# Substitutions in a minibinder against cytidine deaminase

The target, cytidine deaminase from Actinomycetes (possibly one domain of it): MESGFPAAEGFPGAAAMLLADDTVLVGTAPEVLNAGVELCHETEPFCAAYRMGQRLVASICLARHPDGRYLVLNPCGVCRERLAIQGPGVMVAVAHPDDPTTPTWKRLKDVHLDYWVTPAE

The starting design, a 92-residue minibinder: DDDDDYDIFVIIVDKNGRVTAFRNGDPVNPRIIRDGDDLYVDLDIELEDGSTLHIFARASMSVDDDGRPLITALAPFDDDDNYIIMFRRRRR

Here is the predicted structure of the unmutated complex.
Amino acid sequence: MESGFPAAEGFPGAAAMLLADDTVLVGTAPEVLNAGVELCHETEPFCAAYRMGQRLVASICLARHPDGRYLVLNPCGVCRERLAIQGPGVMVAVAHPDDPTTPTWKRLKDVHLDYWVTPAE
Amino acid sequence: DDDDDYDIFVIIVDKNGRVTAFRNGDPVNPRIIRDGDDLYVDLDIELEDGSTLHIFARASMSVDDDGRPLITALAPFDDDDNYIIMFRRRRR
């Protein structure tokens, strides 16, 4: 709870996803009364890409820090699982270890150590 | 025409988490500056209201699964707003 990242208190945030056709989808998690029905910022663009039949190339999520900056938010386990259907090569942004306002891009497979689905070559 | 190497995507995030795409897929030729292990991008773009957005930001470069270079930066915008910029290498 003493890291530089927001606690689970509903800080504002947003996500952007680049599609294979070079368009960008955006999303943000809506406010809810019951935390049990919260959605991730990525849920909206992920669902839209599915409805549109488009392949995701890259996904980045941001969370607003209490000091007013937006920081790169590493994908949580739920989001990593959600994205898996798009393939092991989807690019996901993680925070640079020395500067959380700088994204570091990784392949989804590289943040899924010992994942239960083994990608075919 | 074909001198531009990248398409730019500019996404502005306000203090409430709302996102506005300002430019989407427009061709640009950003100045890419390397300083040791650090990477920066530098360019000016015109906004729809006629004003100029000056972009100078620390960036990262990667190659997406299609083999196209992708450069991304996150930087402060006026007041409480921030922007994400992405540059994707144009298809050969």

The site consists mostly of β-strands. It offers nonpolar and aromatic side chains, including target Leu18, Val24, Val26, Leu62, Tyr70 and Trp105, alongside the charges of target Asp22, Arg55 and Asp99. Residues belong to the binder unless labelled as the target's.

All structures and outcomes here are computed predictions, and no binding was measured. Each step is compared with the parent sequence, the best design up to that point, and its substitutions are kept only if computed binding goes up.

## The first two strands and the interface margins

Step 1 is Ile11Leu + Lys15Asp + Arg68His. Ile11 rests on target Val24 and Val26, Lys15 grazes target Pro12, Arg64 and Tyr70, and Arg68 forms a salt bridge with target Asp22. Computed binding goes down. Asp15 gains a salt bridge to target Arg64, but Leu11 sits loosely and His68 finds no lasting partner. These losses probably outweigh the new charge pair.

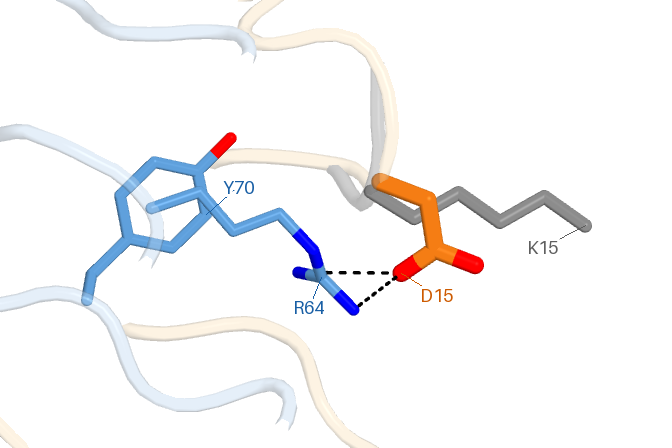
Lys15Asp near target Arg64 and Tyr70, with the old side chain gray, the new one orange and target residues blue. In every panel, a dashed line is a polar contact in that particular model; the description keeps to bonds found in a majority of the models.

Step 2 makes Gly17Ser + Val63Tyr + Arg91Phe. The Gly17 backbone hydrogen-bonds to target Tyr70, Val63 brushes target Met91 and Arg107, and Arg91 has no consistent partner. The result is a drop in computed binding. Ser17 meets target Pro12 and hydrogen-bonds to target Gly13 and Tyr70, while Tyr63 adds a backbone hydrogen bond to target Arg107. These added contacts do not explain the decline.

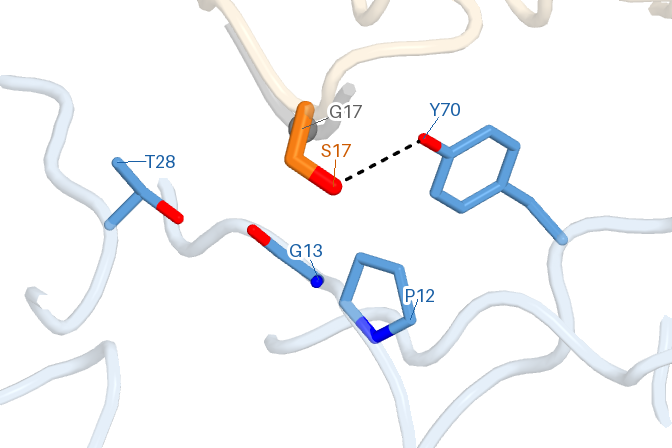
Gly17Ser among target Pro12, Gly13, Thr28 and Tyr70.

In step 3, Ile11Leu + Gly17Phe replaces the isoleucine on target Val24 and Val26 and the glycine bonded to target Tyr70. Computed binding goes down sharply, and the binder cannot be placed reliably. A phenyl ring may not fit where the backbone runs so close to the target, although Leu11 may also contribute.

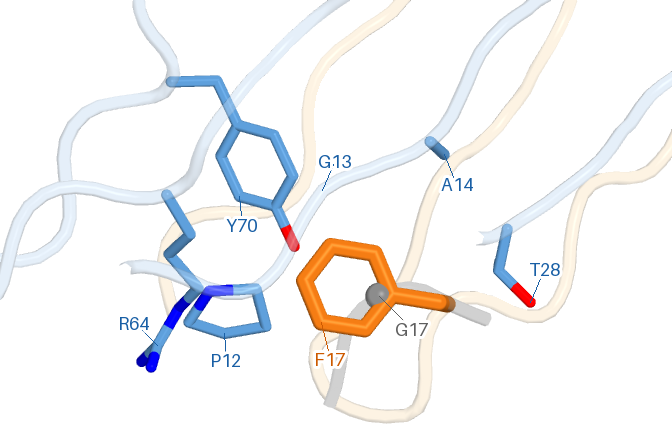
Gly17Phe with target Pro12, Gly13, Ala14, Thr28, Arg64 and Tyr70.

## The central contacts and the loop near target Arg55

Step 4 is Thr72Val + Arg88Asp. Thr72 lies against target Pro103 and Trp105, hydrogen-bonding to the latter, while Arg88 touches target Leu18 and Val57 and pairs with target Asp22. Computed binding falls steeply, leaving no dependable model of the complex. Valine lacks the threonine hydroxyl, and aspartate would bring a negative charge toward target Asp22. Either could account for the loss.

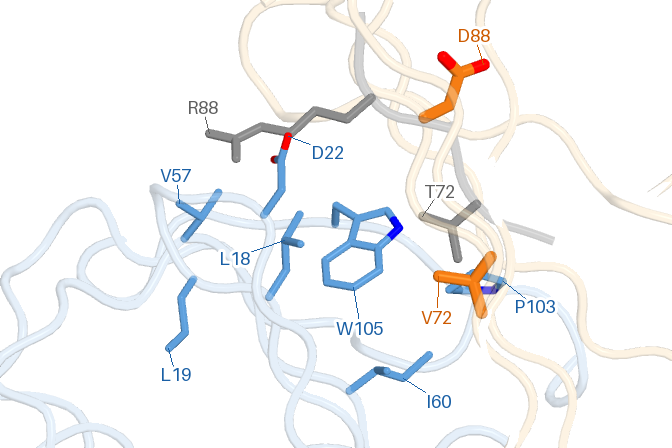
Thr72Val + Arg88Asp with target Leu18, Asp22, Val57, Pro103 and Trp105.

Step 5 introduces Val19Ala + Leu74Asn + Met86Gln. Val19 contacts target Val26, Leu74 contacts target Leu62 and Thr101, and Met86 has no regular partner. Computed binding goes far down, and the binder's placement becomes uncertain. A polar amide against nonpolar target Leu62 is a plausible cause, but the three effects are not separated.

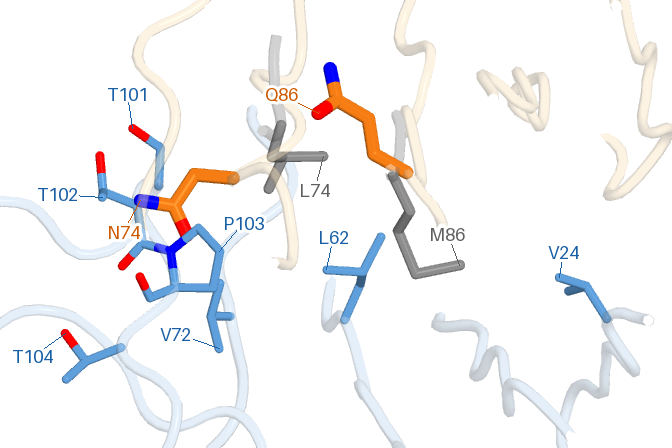
Leu74Asn + Met86Gln laid onto the earlier design's pose, with target Val24, Leu62, Val72 and Thr101.

Step 6 combines Val13Leu + Asp64Asn + Leu74Ile. Val13 touches target Ala14 and Tyr70, Asp64 touches target Val57, and Leu74 spans target Leu62 and Thr101. Computed binding holds about level. Leu13 and Asn64 keep the same partners, and Ile74 retains target Leu62. Ser60 gains a hydrogen bond to target Trp105 as Asp66 loses its salt bridge to target Arg55, so small gains and losses may cancel.

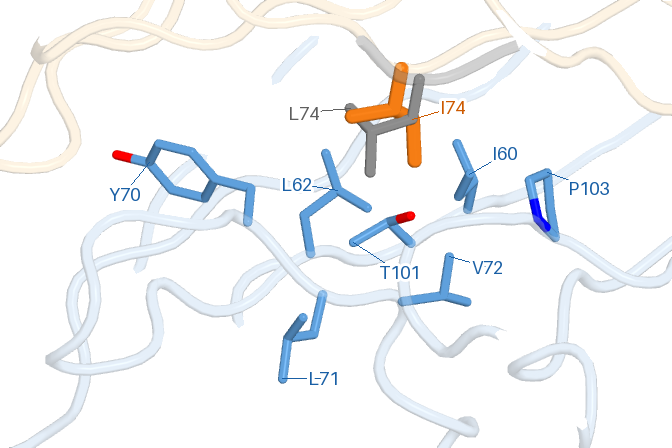
Leu74Ile with target Ile60, Leu62, Tyr70, Thr101 and Pro103.

Step 7, Asp65Leu + Arg91Glu, changes a loop aspartate lying against target Gly89 and an arginine without a steady partner. Computed binding declines. Leu65 still touches target Gly89, and Glu91 stays unengaged, so the contacts offer little explanation. Leucine may be a poor match for the charged surroundings of target Arg55.

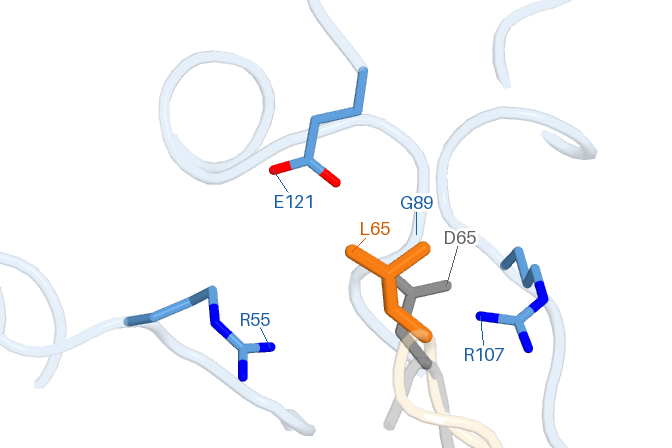
Asp65Leu near target Arg55, Gly89, Arg107 and Glu121.

Step 8, Val19Ala + Asp65Glu, changes the valine on target Val26 and the aspartate on target Gly89. Computed binding goes up, and both substitutions enter the parent sequence. Glu65 keeps its neighbor and adds a salt bridge to target Arg55, probably because its extra methylene extends the carboxylate's reach. Ala19 still meets target Val26. Elsewhere, Gly17 gains a backbone hydrogen bond to target Thr28, Ala21 reaches target Val24, and Leu70 reaches target Leu18. The smaller alanine may let the strands settle closer, but neither substitution can be credited alone.

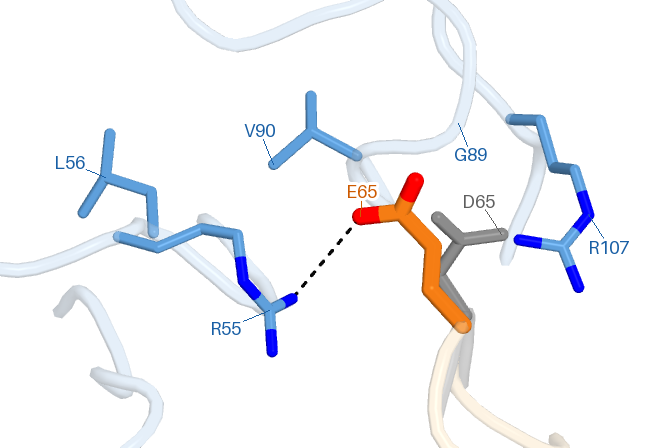
Asp65Glu near target Arg55, Leu56, Gly89, Val90 and Arg107.

## The surfaces around target Trp105, Val24 and Tyr70

Step 9 is Ser62Val + Ile84Leu. Ser62 lies on target Trp105, and Ile84 on target Ile60 and Leu62. There is little change in computed binding. Val62 touches both target Met91 and Trp105, whereas Leu84 loses steady contact, and several other contacts rearrange. Added nonpolar burial at one position may offset its loss at the other.

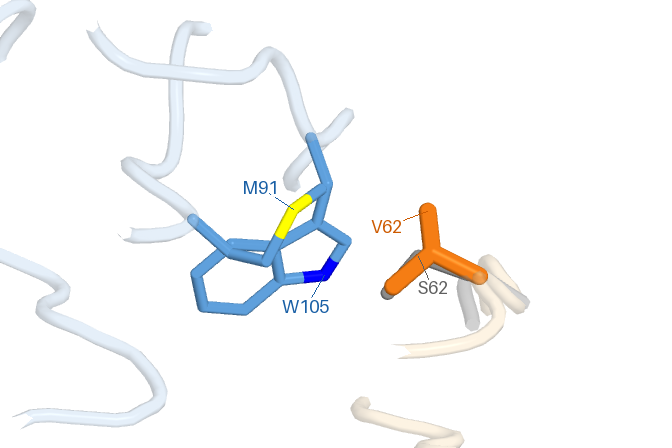
Ser62Val beside target Met91 and Trp105.

Step 10 makes Ala21Ile + Pro27Arg + Pro76Asn. Ala21 touches target Val24, and neither proline engages the target consistently. Computed binding rises, and all three substitutions join the parent sequence. Ile21 covers target Val24 and Val26. Asn76 lies against target Arg69 and Tyr70 and hydrogen-bonds to that tyrosine's backbone, while Arg27 remains unengaged. In addition, Asn24 bonds to the backbone of target Val24, Phe9 reaches target Thr23, and Leu74 reaches target Tyr70. Fuller coverage of the valines and the new hydrogen bonds are likely contributors, in unknown proportions.

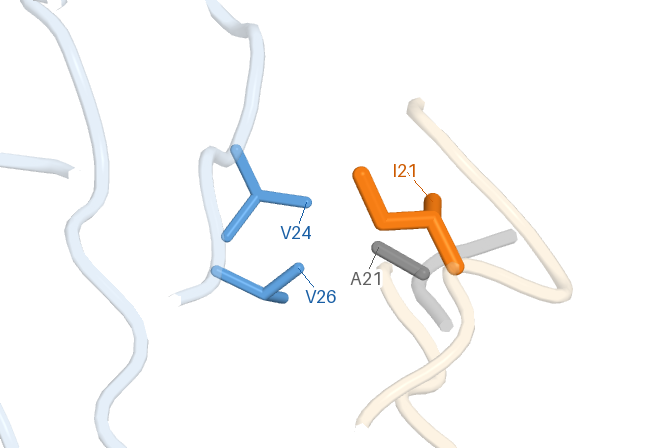
Ala21Ile beside target Val24 and Val26.

In step 11, Phe22Leu + Ser62Val alters a phenylalanine with no lasting contact and the serine on target Trp105. Computed binding stays about the same. Leu22 finds no partner, and Val62 again adds target Met91. Position 62 appears to accept either small side chain, with no evident benefit from the extra contact.

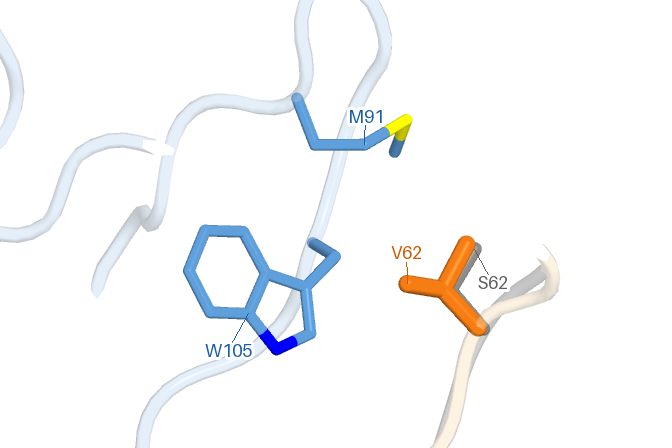
Ser62Val with target Met91 and Trp105.

## The regions around target Asp22, Leu62 and His96

Step 12 is Asp14Glu + Arg88Val. Asp14 makes a backbone hydrogen bond to target Tyr70. Arg88 lies along target Leu18 and Val57, bonds to the backbone of target Leu19 and pairs with target Asp22. Computed binding goes down by a wide margin. Glu14 preserves the backbone bond, but Val88 holds none of the arginine's contacts, and Arg58 moves from target His96 to target Asp99. Lost length and charge at position 88 are the likeliest cause.

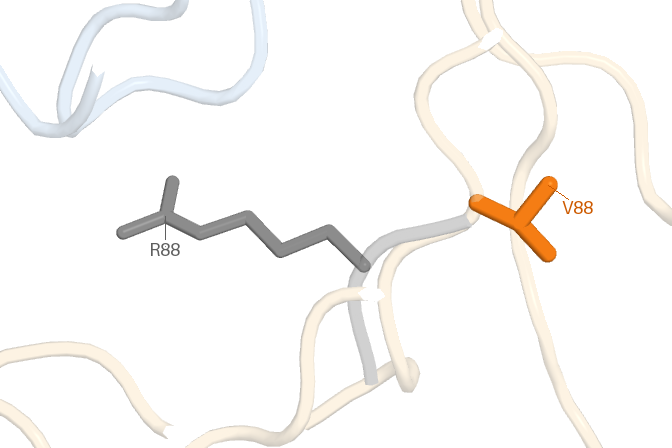
Arg88Val, with the old binder laid onto the new pose and no target residue close enough to be drawn.

Step 13 introduces Leu74Ala + Asn82Trp. Leu74 contacts target Leu62, Tyr70 and Thr101, and Asn82 also rests on that tyrosine. Computed binding decreases. The binder shifts, Ala74 touches only target Pro103, Trp82 just skims target Tyr70, and the first two strands lose some contacts. Alanine may underfill the leucine's space, or the bulky tryptophan may displace the binder.

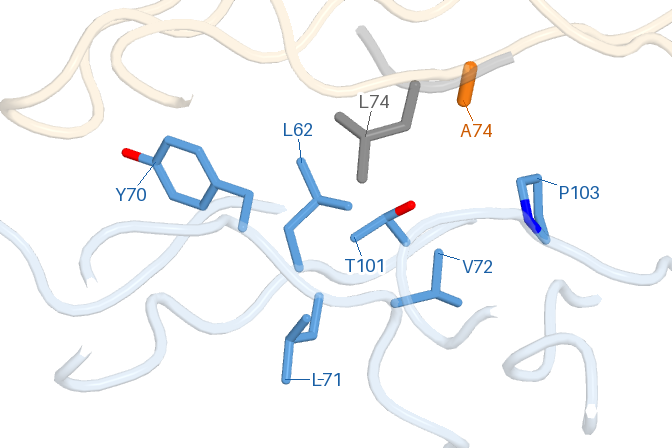
Leu74Ala with target Leu62, Tyr70, Val72, Thr101 and Pro103.

Step 14 combines Ile11Leu + Arg58Lys + Asp66Glu. Ile11 touches target Ala16, Val24 and Val26. Arg58 lies against target His96 and Thr102, hydrogen-bonding to the histidine, and Asp66 pairs with target Arg55. A large fall in computed binding follows. Leu11 loses target Ala16, Lys58 only grazes target Asp99 and Thr102, and Glu66 loses the salt bridge. Ile21 and Asn24 also let go of target Val24. Every substitution preserves chemical class, which suggests that exact shape and reach matter at one or more of these positions.

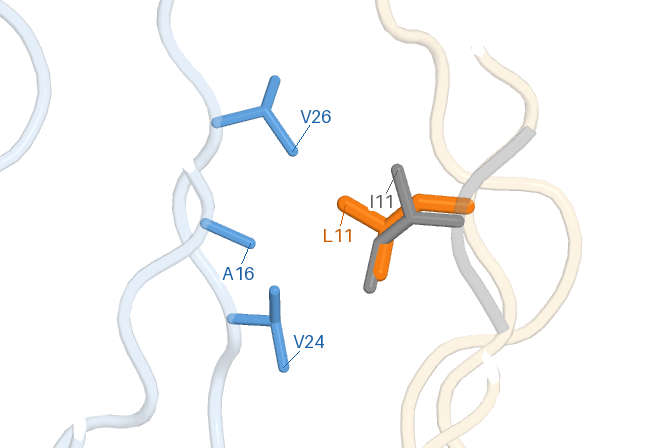
Ile11Leu beside target Ala16, Val24 and Val26.

Step 15 makes Asp7His + Asn24Lys. Asp7 sits near the like charge of target Asp22, and Asn24 bonds to the backbone of target Val24. Computed binding is essentially unchanged. Both new side chains make only glancing contact, and a few neighboring contacts lapse, while Arg88 gains a bond to the backbone of target Ala20. Relief of charge repulsion may help balance the losses.

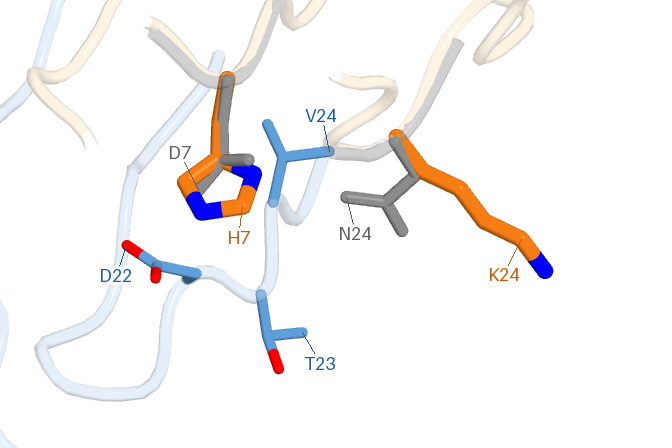
Asp7His + Asn24Lys near target Asp22, Thr23 and Val24.

In step 16, Arg58Val + Arg88Gln replaces the arginine on target His96 and Thr102 and the arginine on target Leu18, Leu19, Asp22 and Val57. Computed binding drops heavily. Neither replacement keeps a steady partner, and the binder moves, trading contacts on its first two strands for others near target Leu62, Arg64 and Tyr70. A neutral amide seems unable to stand in for Arg88, though the loss of Arg58 may matter too.

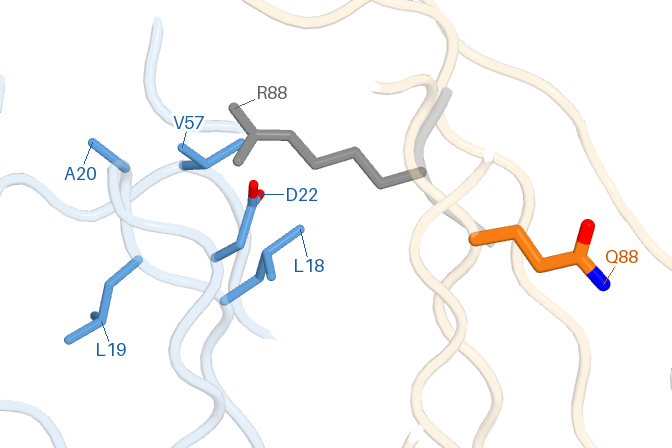
Arg88Gln with target Leu18, Leu19, Ala20, Asp22 and Val57.

Step 17 is Leu74His + Ile84Thr. Leu74 meets target Leu62, Tyr70 and Thr101, and Ile84 meets target Ile60 and Leu62. Computed binding goes down greatly, and no trustworthy arrangement of the two proteins emerges. Both substitutions bring polar groups to the same nonpolar patch, where they would probably shed water without finding good partners.

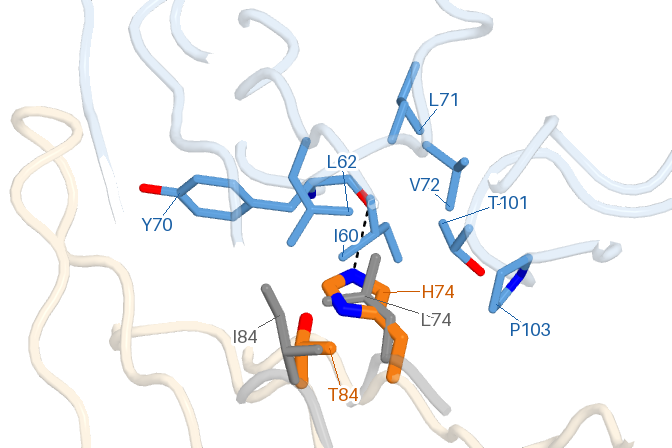
Leu74His + Ile84Thr with target Ile60, Leu62, Tyr70 and Thr101.

Step 18 makes Asn16Ala + Glu65Asp + Arg88Glu. Asn16 brushes target Pro12 and Tyr70, Glu65 engages target Arg55 and Gly89, and Arg88 holds its contacts around target Asp22. Computed binding falls a long way. The binder shifts, Ala16 only skims target Tyr70, Asp65 lacks the salt bridge, and Glu88 has no stable partner. Repulsion between Glu88 and target Asp22 probably compounds the shorter reach at position 65.

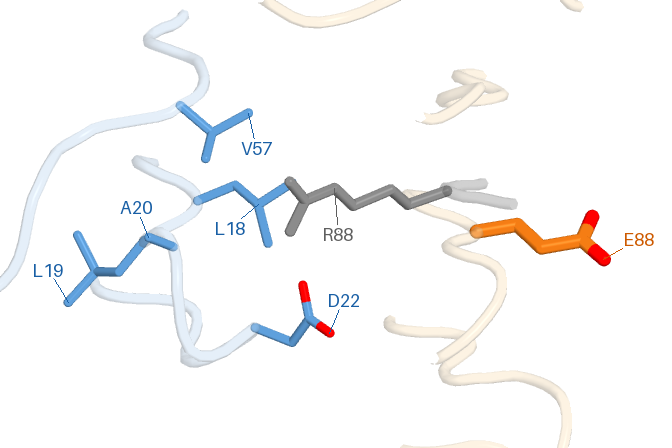
Arg88Glu with target Leu18, Leu19, Ala20, Asp22 and Val57.

## The whole interface

The best design is the parent sequence from step 10, carrying Val19Ala + Ala21Ile + Pro27Arg + Asp65Glu + Pro76Asn. Its computed binding is far above that of the starting design, and its interface is predicted with confidence.

Its sequence: DDDDDYDIFVIIVDKNGRATIFRNGDRVNPRIIRDGDDLYVDLDIELEDGSTLHIFARASMSVDEDGRPLITALANFDDDDNYIIMFRRRRR

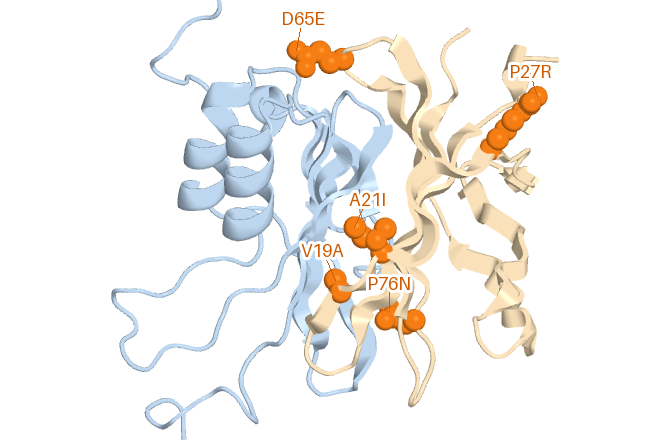
The whole final complex, with the target pale blue, the binder pale orange and side chains that differ from the start as orange spheres.

The predictions favor closely fitted nonpolar side chains over the target's strands. Phe9, Ile11, Ala19 and Ile21 cover the patch around target Val24 and Val26, while Leu74 and Ile84 cover target Leu62. Exchanging leucine and isoleucine appears tolerated at 74 and 84, but variants with polar residues there, or alanine at 74, fare poorly. So does every variant with Leu11 or a side chain at 17.

Among polar contacts, the predictions most consistently favor arginine at 88, long and positive opposite target Asp22. Variants with aspartate, glutamate, glutamine or valine there all show large computed losses. Also favored are Glu65 and Asp66 facing target Arg55, Arg58 at target His96, Thr72 at target Trp105, and Asn76 at the backbone of target Tyr70. Arg68 and Arg91 both pair with target Asp22 in the best design and appear worth keeping. Because every step changes several residues, these preferences are inferences, strongest where different variants agree.